# A minibinder for a spore coat protein U domain

The target was the spore coat protein U domain-containing protein from a Hyphomicrobiales bacterium.

Target sequence: MKFSKLKQYMAAIPIVYAATFSSNIHALASGNEIQFEGEIDAAAMSFCTVIVNESFVDMAVSDPLFPTEMQGTTAFDGLSVETNDTGMSILPAIITESYPSQNAGTVQPSLTLNGNSGNQILSNGINEFEIGMTLSNSGSGSLAAGTYNVFTDFTCTTASLSELGGSGGVEIIGGRSGTES

Starting binder: DKMKRITIYFIYEGVPYKAVIYESDELNGLAYVEIKAEGYSYAEYVKEEEAYAFILEQAEKHIAEIRR

Here is the predicted structure of the unmutated complex.
């Protein structure tokens, strides 16, 4: 009786132990359990990737008979910004301006992303922007003949990131000849 | 044959980084990669396909040095 009970317990122990380990060993616990497992890398980091897809934009006058402004835009994806941090924004900036001397004090630039000025709030994932520039004369006259040049830059903004500078400029050039086009 | 520029802002282990990848067909499968943080700057030519791994590797090395 002692030995037969002990053998019975010893034989049952491996089965119960294997079944217990099988319920904890994913490969062996098939059919009765569903495991959902996810992993984030230990270095899951906030990021903002900026790609300027068009480094150069030509501007044209809106009305060649009354050339009071020039406009130029990229395609819908002229600027691509990818982030995993909804606390980030993209800030457009004008870095340099060069206009004909006749207009040097009167040209008003307007830099836009999807038609909006200033800081743009980013969604998680890929954000695409049309980069737009409008040069207008704040005076009552036409834009003078000559070359108009604006360099722009784009920066992901949080307090921590803004100290590292911009992502690279877009050169925006407009020209107005002495003849109507 | 215009140089493609990819700028990556990221925060790794609480430290803000800026990396810039310069790619061009004229670089024969290489990219010029810059990485910066406060008091830190490094740049090197690497294979284009290794640029992101290189950036993370440099951030890890920098973190290890400043936390020694």
């Amino acid at each position: 009786m002692k030995f037969s009970k002990l053998k019975q317990y010893m034989a049952a122990i491996p089965i119960v132990y294997a079944a217990t380990f099988s319920s904890n060993i994913h490969a062996l616990a098939s059919g009765n359990e569903i495991q959902f497992e996810g992993e984030i890398d230990a270095a899951a980091m906030s990021f903002c990737t900026v790609i300027v897809n068009e480094s150069f934009v030509d501007m044209a006058v809106s009305d060649p008979l009354f050339p009071t402004e020039m406009q130029g835009t990229t395609a819908f994806d002229g600027l691509s910004v990818e982030t995993n941090d909804t606390g980030m924004s993209i800030l457009p900036a004008i870095i340099t301006e060069s206009y004909p001397s006749q207009n040097a004090g009167t040209v008003q630039p307007s830099l836009t992303l999807n038609g909006n000025s200033g800081n743009q709030i980013l969604s998680n994932g890929i954000n695409e922007f049309e980069i737009g520039m409008t040069l207008s004369n704040s005076g009552s006259g036409s834009l003078a003949a000559g070359t108009y040049n604006v360099f722009t830059d784009f920066t992901c903004t949080t307090a921590s990131l803004s100290e590292l500078g911009g992502s690279g400029g877009v050169e925006i050039i407009g020209g107005r000849s002495g003849t109507e086009s | 044959d215009k140089m493609k520029r990819i700028t990556i802002y990221f925060i790794y282990e609480g430290v803000p980084y800026k990396a810039v990848i310069y790619e061009s067909d004229e670089l024969n499968g290489l990219a010029y990669v810059e990485i910066k943080a406060e008091g830190y700057s490094y740049a090197e030519y690497v294979k284009e396909e290794e640029a992101y791994a290189f950036i993370l590797e440099q951030a890890e090395k920098h973190i290890a040095e400043i936390r020694r």

All structures and binding outcomes described here were computed, not measured.

## The centre of the binder's first strand

In the modelled complex, the Y9→N/E50→D design bound far less favorably than the incumbent, the starting binder. Y9 had paired its backbone with target C48, packed against target C48, V50, T155, C156 and L161, and hydrogen-bonded to the backbone of target G165 and S167. Binder E50, in the helix, had made no lasting contact. The new complex could not be modelled reliably, so what the much shorter asparagine did in place of tyrosine remained unknown.

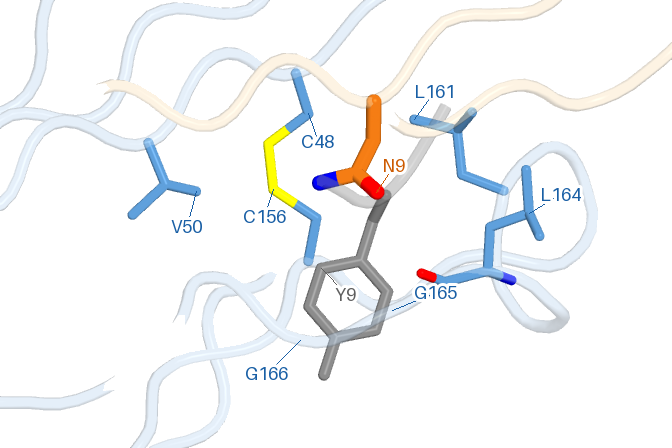
Y9→N beside target C48, V50, C156 and L161, with the old side chain gray, the new one orange and target residues blue. These views use one predicted model apiece and draw its polar contacts as dashes; the discussion ignores those that don't recur across predictions.

For Y9→M/I11→L/A37→I/L56→F, predicted binding deteriorated sharply relative to the incumbent. Methionine lacked the hydroxyl of Y9, and leucine moved the branch point of I11, a residue paired with target S46. Larger side chains also replaced A37, which grazed target L164, and L56, which rested on target M45. No dependable pose emerged to separate these effects.

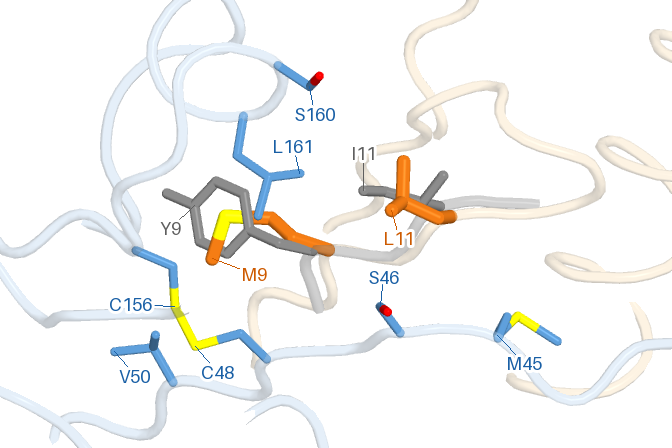
Y9→M and I11→L laid onto the earlier pose, near target S46, C48, V50 and L161.

The computed effect of R5→K/I8→H/F10→V/Y17→F was improved engagement over the incumbent. In the first strand, I8 had only packed against target T49, whereas H8 hydrogen-bonded to it and packed on target F47. V10 kept the contact with target M45 but gave up F47, so histidine may have taken over part of the phenylalanine's role. K5 retained the bond to the backbone of target S167 while losing target G168, and binder I11 gained target L161. Position 17 remained marginal. All four substitutions were carried forward, although none could be credited alone.

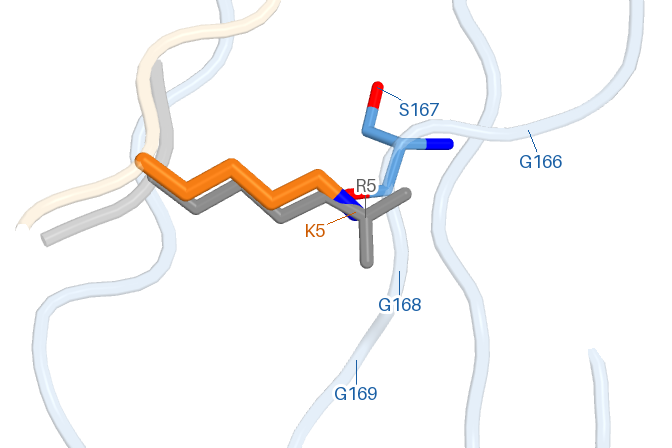
R5→K beside target G166, S167, G168 and G169.

## The hairpin and the helix

The binder bearing P16→Y/E49→Y/Y52→T/A53→H was predicted to engage the target far less tightly than the incumbent. P16, in the second strand, had lain against target S160 in the starting complex. Of the helix residues, Y52 had only brushed target T49, and E49 and A53 had no persistent contacts. The new pose was uncertain, and these sparse contacts did not explain so large a loss.

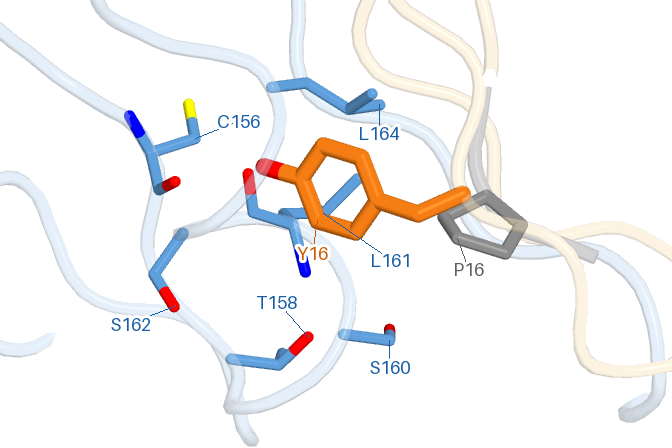
P16→Y laid onto the earlier pose, near target T158, S160, L161 and L164.

With K5→R/I11→V/Y12→I/E49→M, the modelled complex seemed much more loosely bound than the incumbent's. I11 had packed on target L161 and Y12 on target M45, while K5 had bonded to target S167 and E49 had no regular partner. Shortening both hydrophobic side chains may have weakened the packing at this end of the strand, but no trustworthy pose was available to confirm it.

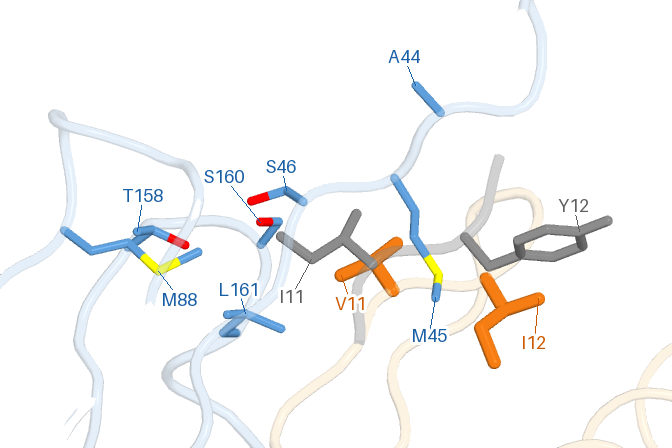
I11→V and Y12→I near target M45, S46, M88 and L161.

## The strand pairing and the target's glycine-rich loop

The T7→V/Y9→N/A19→G/E23→I design, set against the incumbent, was a stronger predicted binder. V7 preserved the backbone pairing with target V50 and packed on target G168 instead of S167. N9 surrendered most of the tyrosine's contacts but stayed paired with target C48, packed against it and added a hydrogen bond to its backbone. Binder K5 lost its bond to target S167, and binder K18 left target L164. Positions 19 and 23 stayed off the interface.

These substitutions were kept. Y9→N had earlier been part of a large predicted loss, so its effect apparently depended on the surrounding sequence, and the aromatic ring was not indispensable.

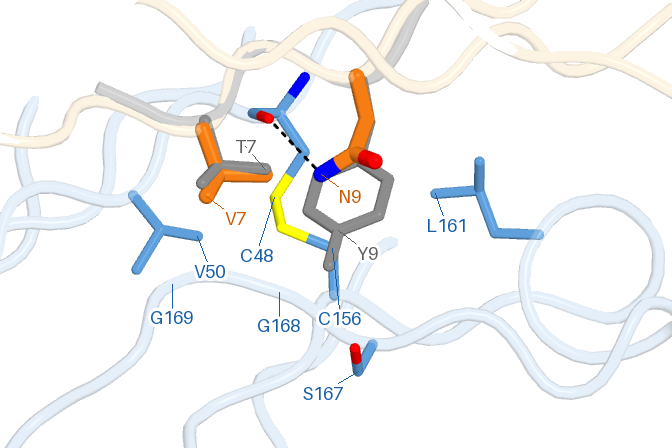
Y9→N and T7→V beside target C48, V50, S167 and G168.

In the modelled complex, N9→H/P16→Q/K18→R/Y52→D bound much less favorably than the incumbent. N9 had been anchored on target C48, and K18, in the second strand, had packed against and hydrogen-bonded to target S167. P16 and Y52 had touched the target only lightly. A ring and a guanidinium group might not have reproduced the two polar contacts, although the pose was too uncertain to tell.

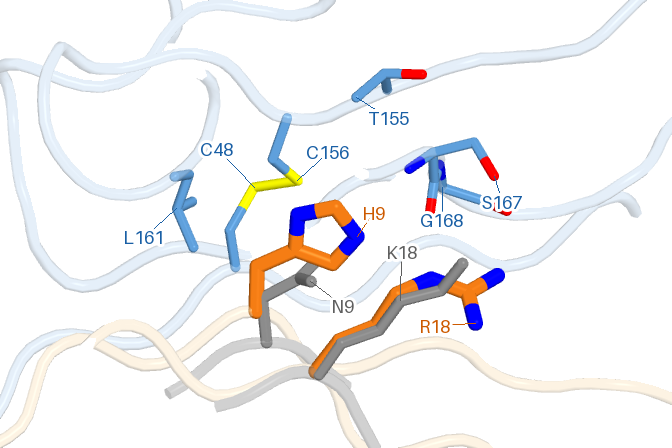
N9→H and K18→R laid onto the earlier pose, near target C48, C156 and S167.

For I6→L/V10→I/Y12→S/P16→D, computed binding fell steeply from the incumbent's level, and no reliable pose was found. I6 had rested on target I51 and V10 on target M45, while Y12 and P16 had been peripheral. Leucine and serine generally favor strands less than isoleucine and tyrosine do, so the paired strand itself may have suffered.

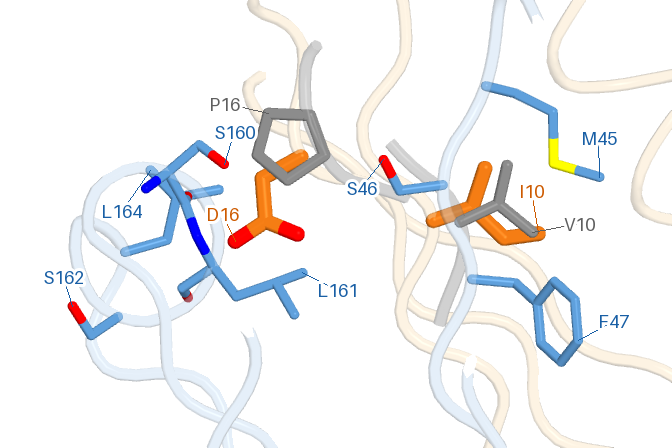
V10→I and P16→D laid onto the earlier pose, near target M45, F47, L161 and L164.

## Side chains along the first strand

The predicted effect of K5→R/H8→Q/I11→L/G14→Q was greatly reduced engagement relative to the incumbent. Q8 still hydrogen-bonded to target T49 and packed on it, but lost target F47. L11 kept its backbone pairing with target S46 without the isoleucine's packing on target M88 and L161. R5 lost the lysine's contact with target V170, and loop position 14 stayed unengaged. The binder shifted, its K4 gaining a bond to target N53 and its N9 losing packing on target C48. Hydrogen bonds apparently could not compensate for the lost nonpolar contact.

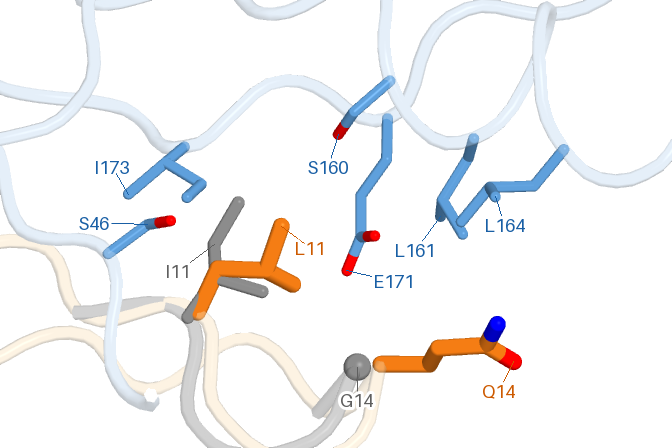
I11→L and G14→Q near target S46, L161 and L164, with the old binder laid onto the new pose.

The binder bearing K5→R/H8→I/N9→F/E57→A was expected to hold the target far less tightly than the incumbent. Isoleucine and phenylalanine could not supply the side-chain hydrogen bonds that histidine and asparagine had offered target T49 and C48. K5 had touched target V170, and E57 had no stable contact. Losing both polar groups was a plausible cause, untested for want of a credible pose.

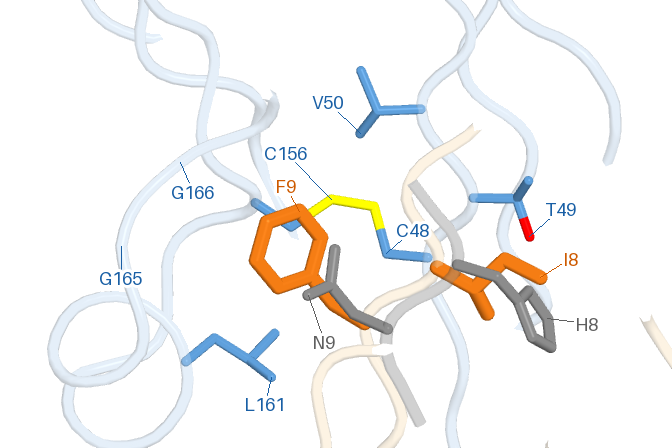
N9→F and H8→I near target C48, T49, V50 and L161.

With K5→L/I6→Y/V7→S/E13→Y, the predicted complex seemed far looser than the incumbent's and had no well-defined pose. Both ends of the pairing were altered. At one end, binder K5, I6 and V7 had packed on target V170, I51 and G168, respectively. At the other, E13 had shared a backbone hydrogen bond with target A44. Removing two adjacent β-branched residues may have disturbed the strand's fit.

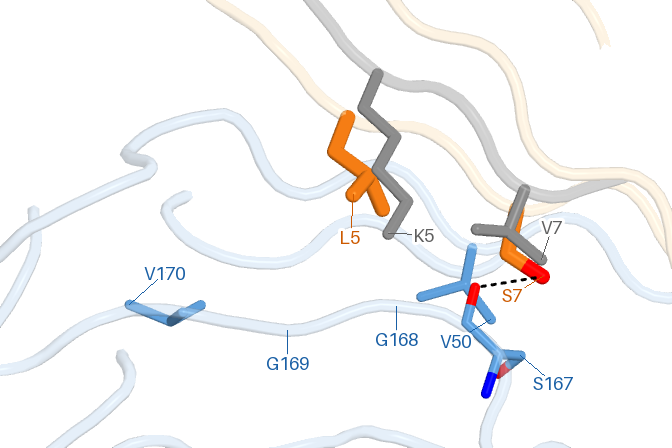
V7→S and K5→L near target V50, S167, G168 and V170.

## The surfaces around target M45 and L164

The N9→S/L56→A design, set against the incumbent, was modelled as a stronger binder. S9 remained paired with target C48, but its other contacts moved to target L164, where it packed and hydrogen-bonded to the backbone. A56, in the helix, still touched target M45. The binder settled into a new position, with its K18 against target G165 and its E60 against target M45. The smaller side chains may have allowed a closer approach at both sites. The pair was carried forward.

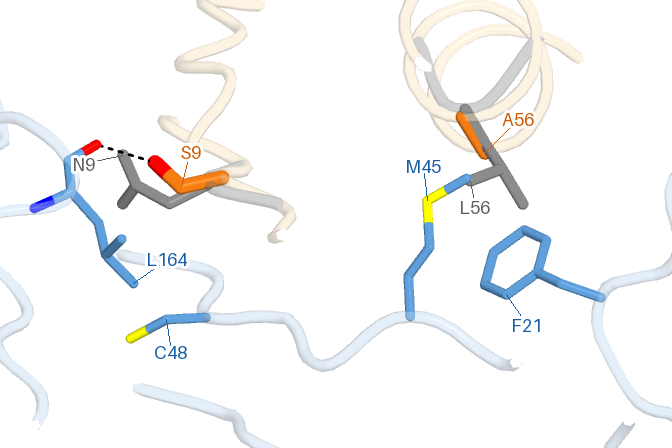
N9→S and L56→A near target M45, C48 and L164, with the old binder laid onto the new pose.

In the modelled complex, V7→Y/I11→W/Y52→S/E60→H bound far less favorably than the incumbent. The backbone pairings at positions 7 and 11 survived, but Y7 exchanged target G166 and S167 for G174 and G175. W11 reached target F47, C48, M88 and T158 while abandoning L161 and L164. S52 lost target T49, and H60 stayed on target M45. As the pose moved, binder S9, P16 and K18 lost packing on target L164, L161 and G165, respectively. The large rings had probably displaced this target loop.

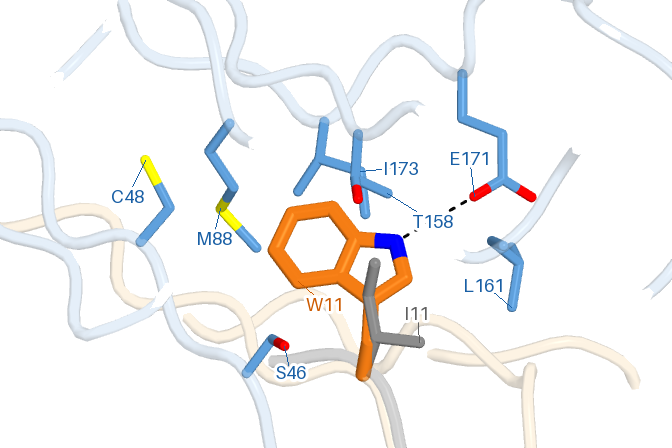
I11→W near target S46, M88, T158 and L161, with the old binder laid onto the new pose.

For S9→M/V10→S/Y12→F/A53→W, predicted binding deteriorated markedly against the incumbent. M9 kept only the backbone pairing with target C48, losing both interactions with target L164. S10 no longer packed on target M45, although F12 did, and W53 found no steady partner. In the altered pose, binder P16, K18 and A56 also lost packing contacts. The M45 patch and the loop therefore both appeared less well covered.

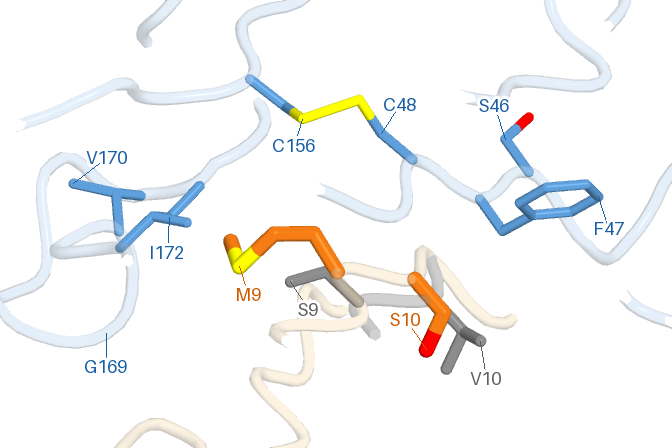
S9→M and V10→S near target S46, F47 and C48, with the old binder laid onto the new pose.

The computed effect of I6→L/G14→Y/E48→D/Y52→L was reduced engagement relative to the incumbent. Binder L6 still packed on target I51, Y14 merely grazed target L161 as glycine had, and D48 remained unengaged. L52 lost the tyrosine's packing on target T49 and only brushed target Y9. The pose changed, and binder K18 left target G165. These two lost contacts may have accounted for the decline.

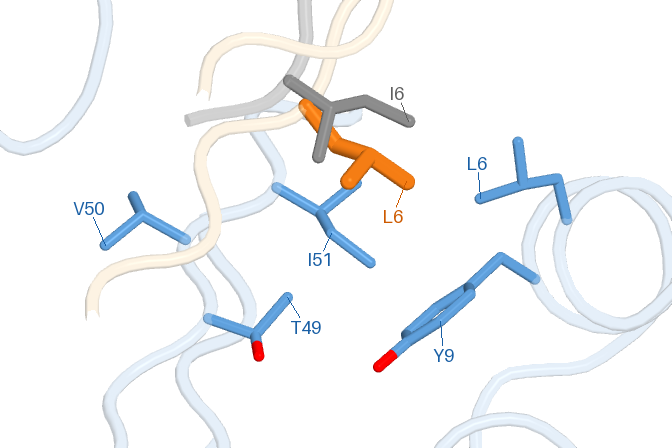
I6→L in the binder, beside target T49, V50 and I51.

## What the target wants

The best design carried R5→K/T7→V/I8→H/Y9→S/F10→V/Y17→F/A19→G/E23→I/L56→A. It was predicted to bind far better than the starting binder, through a confidently modelled interface.

Final binder: DKMKKIVHSVIYEGVPFKGVIYISDELNGLAYVEIKAEGYSYAEYVKEEEAYAFIAEQAEKHIAEIRR

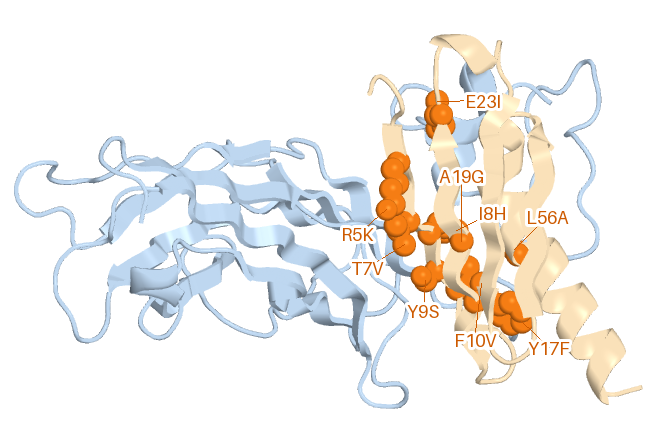
The whole final complex, with the target pale blue, the binder pale orange and side chains that differ from the start as orange spheres.

The predictions favored a binder strand paired through positions 7, 9 and 11 with target V50, C48 and S46. Those positions did best with compact side chains facing the target's loop: valine at 7 against G166 and S167, serine at 9 bonded to L164, and isoleucine at 11 against L161 and L164. Binder P16 and K18 supported the same loop from the second strand.

On the strand's other face, the models favored hydrophobic I6 on target I51, and histidine at 8, whose polar ring both packed on target F47 and bonded to T49. Binder Y52 also covered T49. Target M45 was surrounded by binder V10 and Y12, together with A56, A59 and E60 from the helix.

The predictions argued against large rings at binder positions 7 and 11, methionine, histidine or phenylalanine at 9, serine at 10, and replacing I11, P16 or Y52. Because substitutions were always tested in groups, these preferences remained inferences.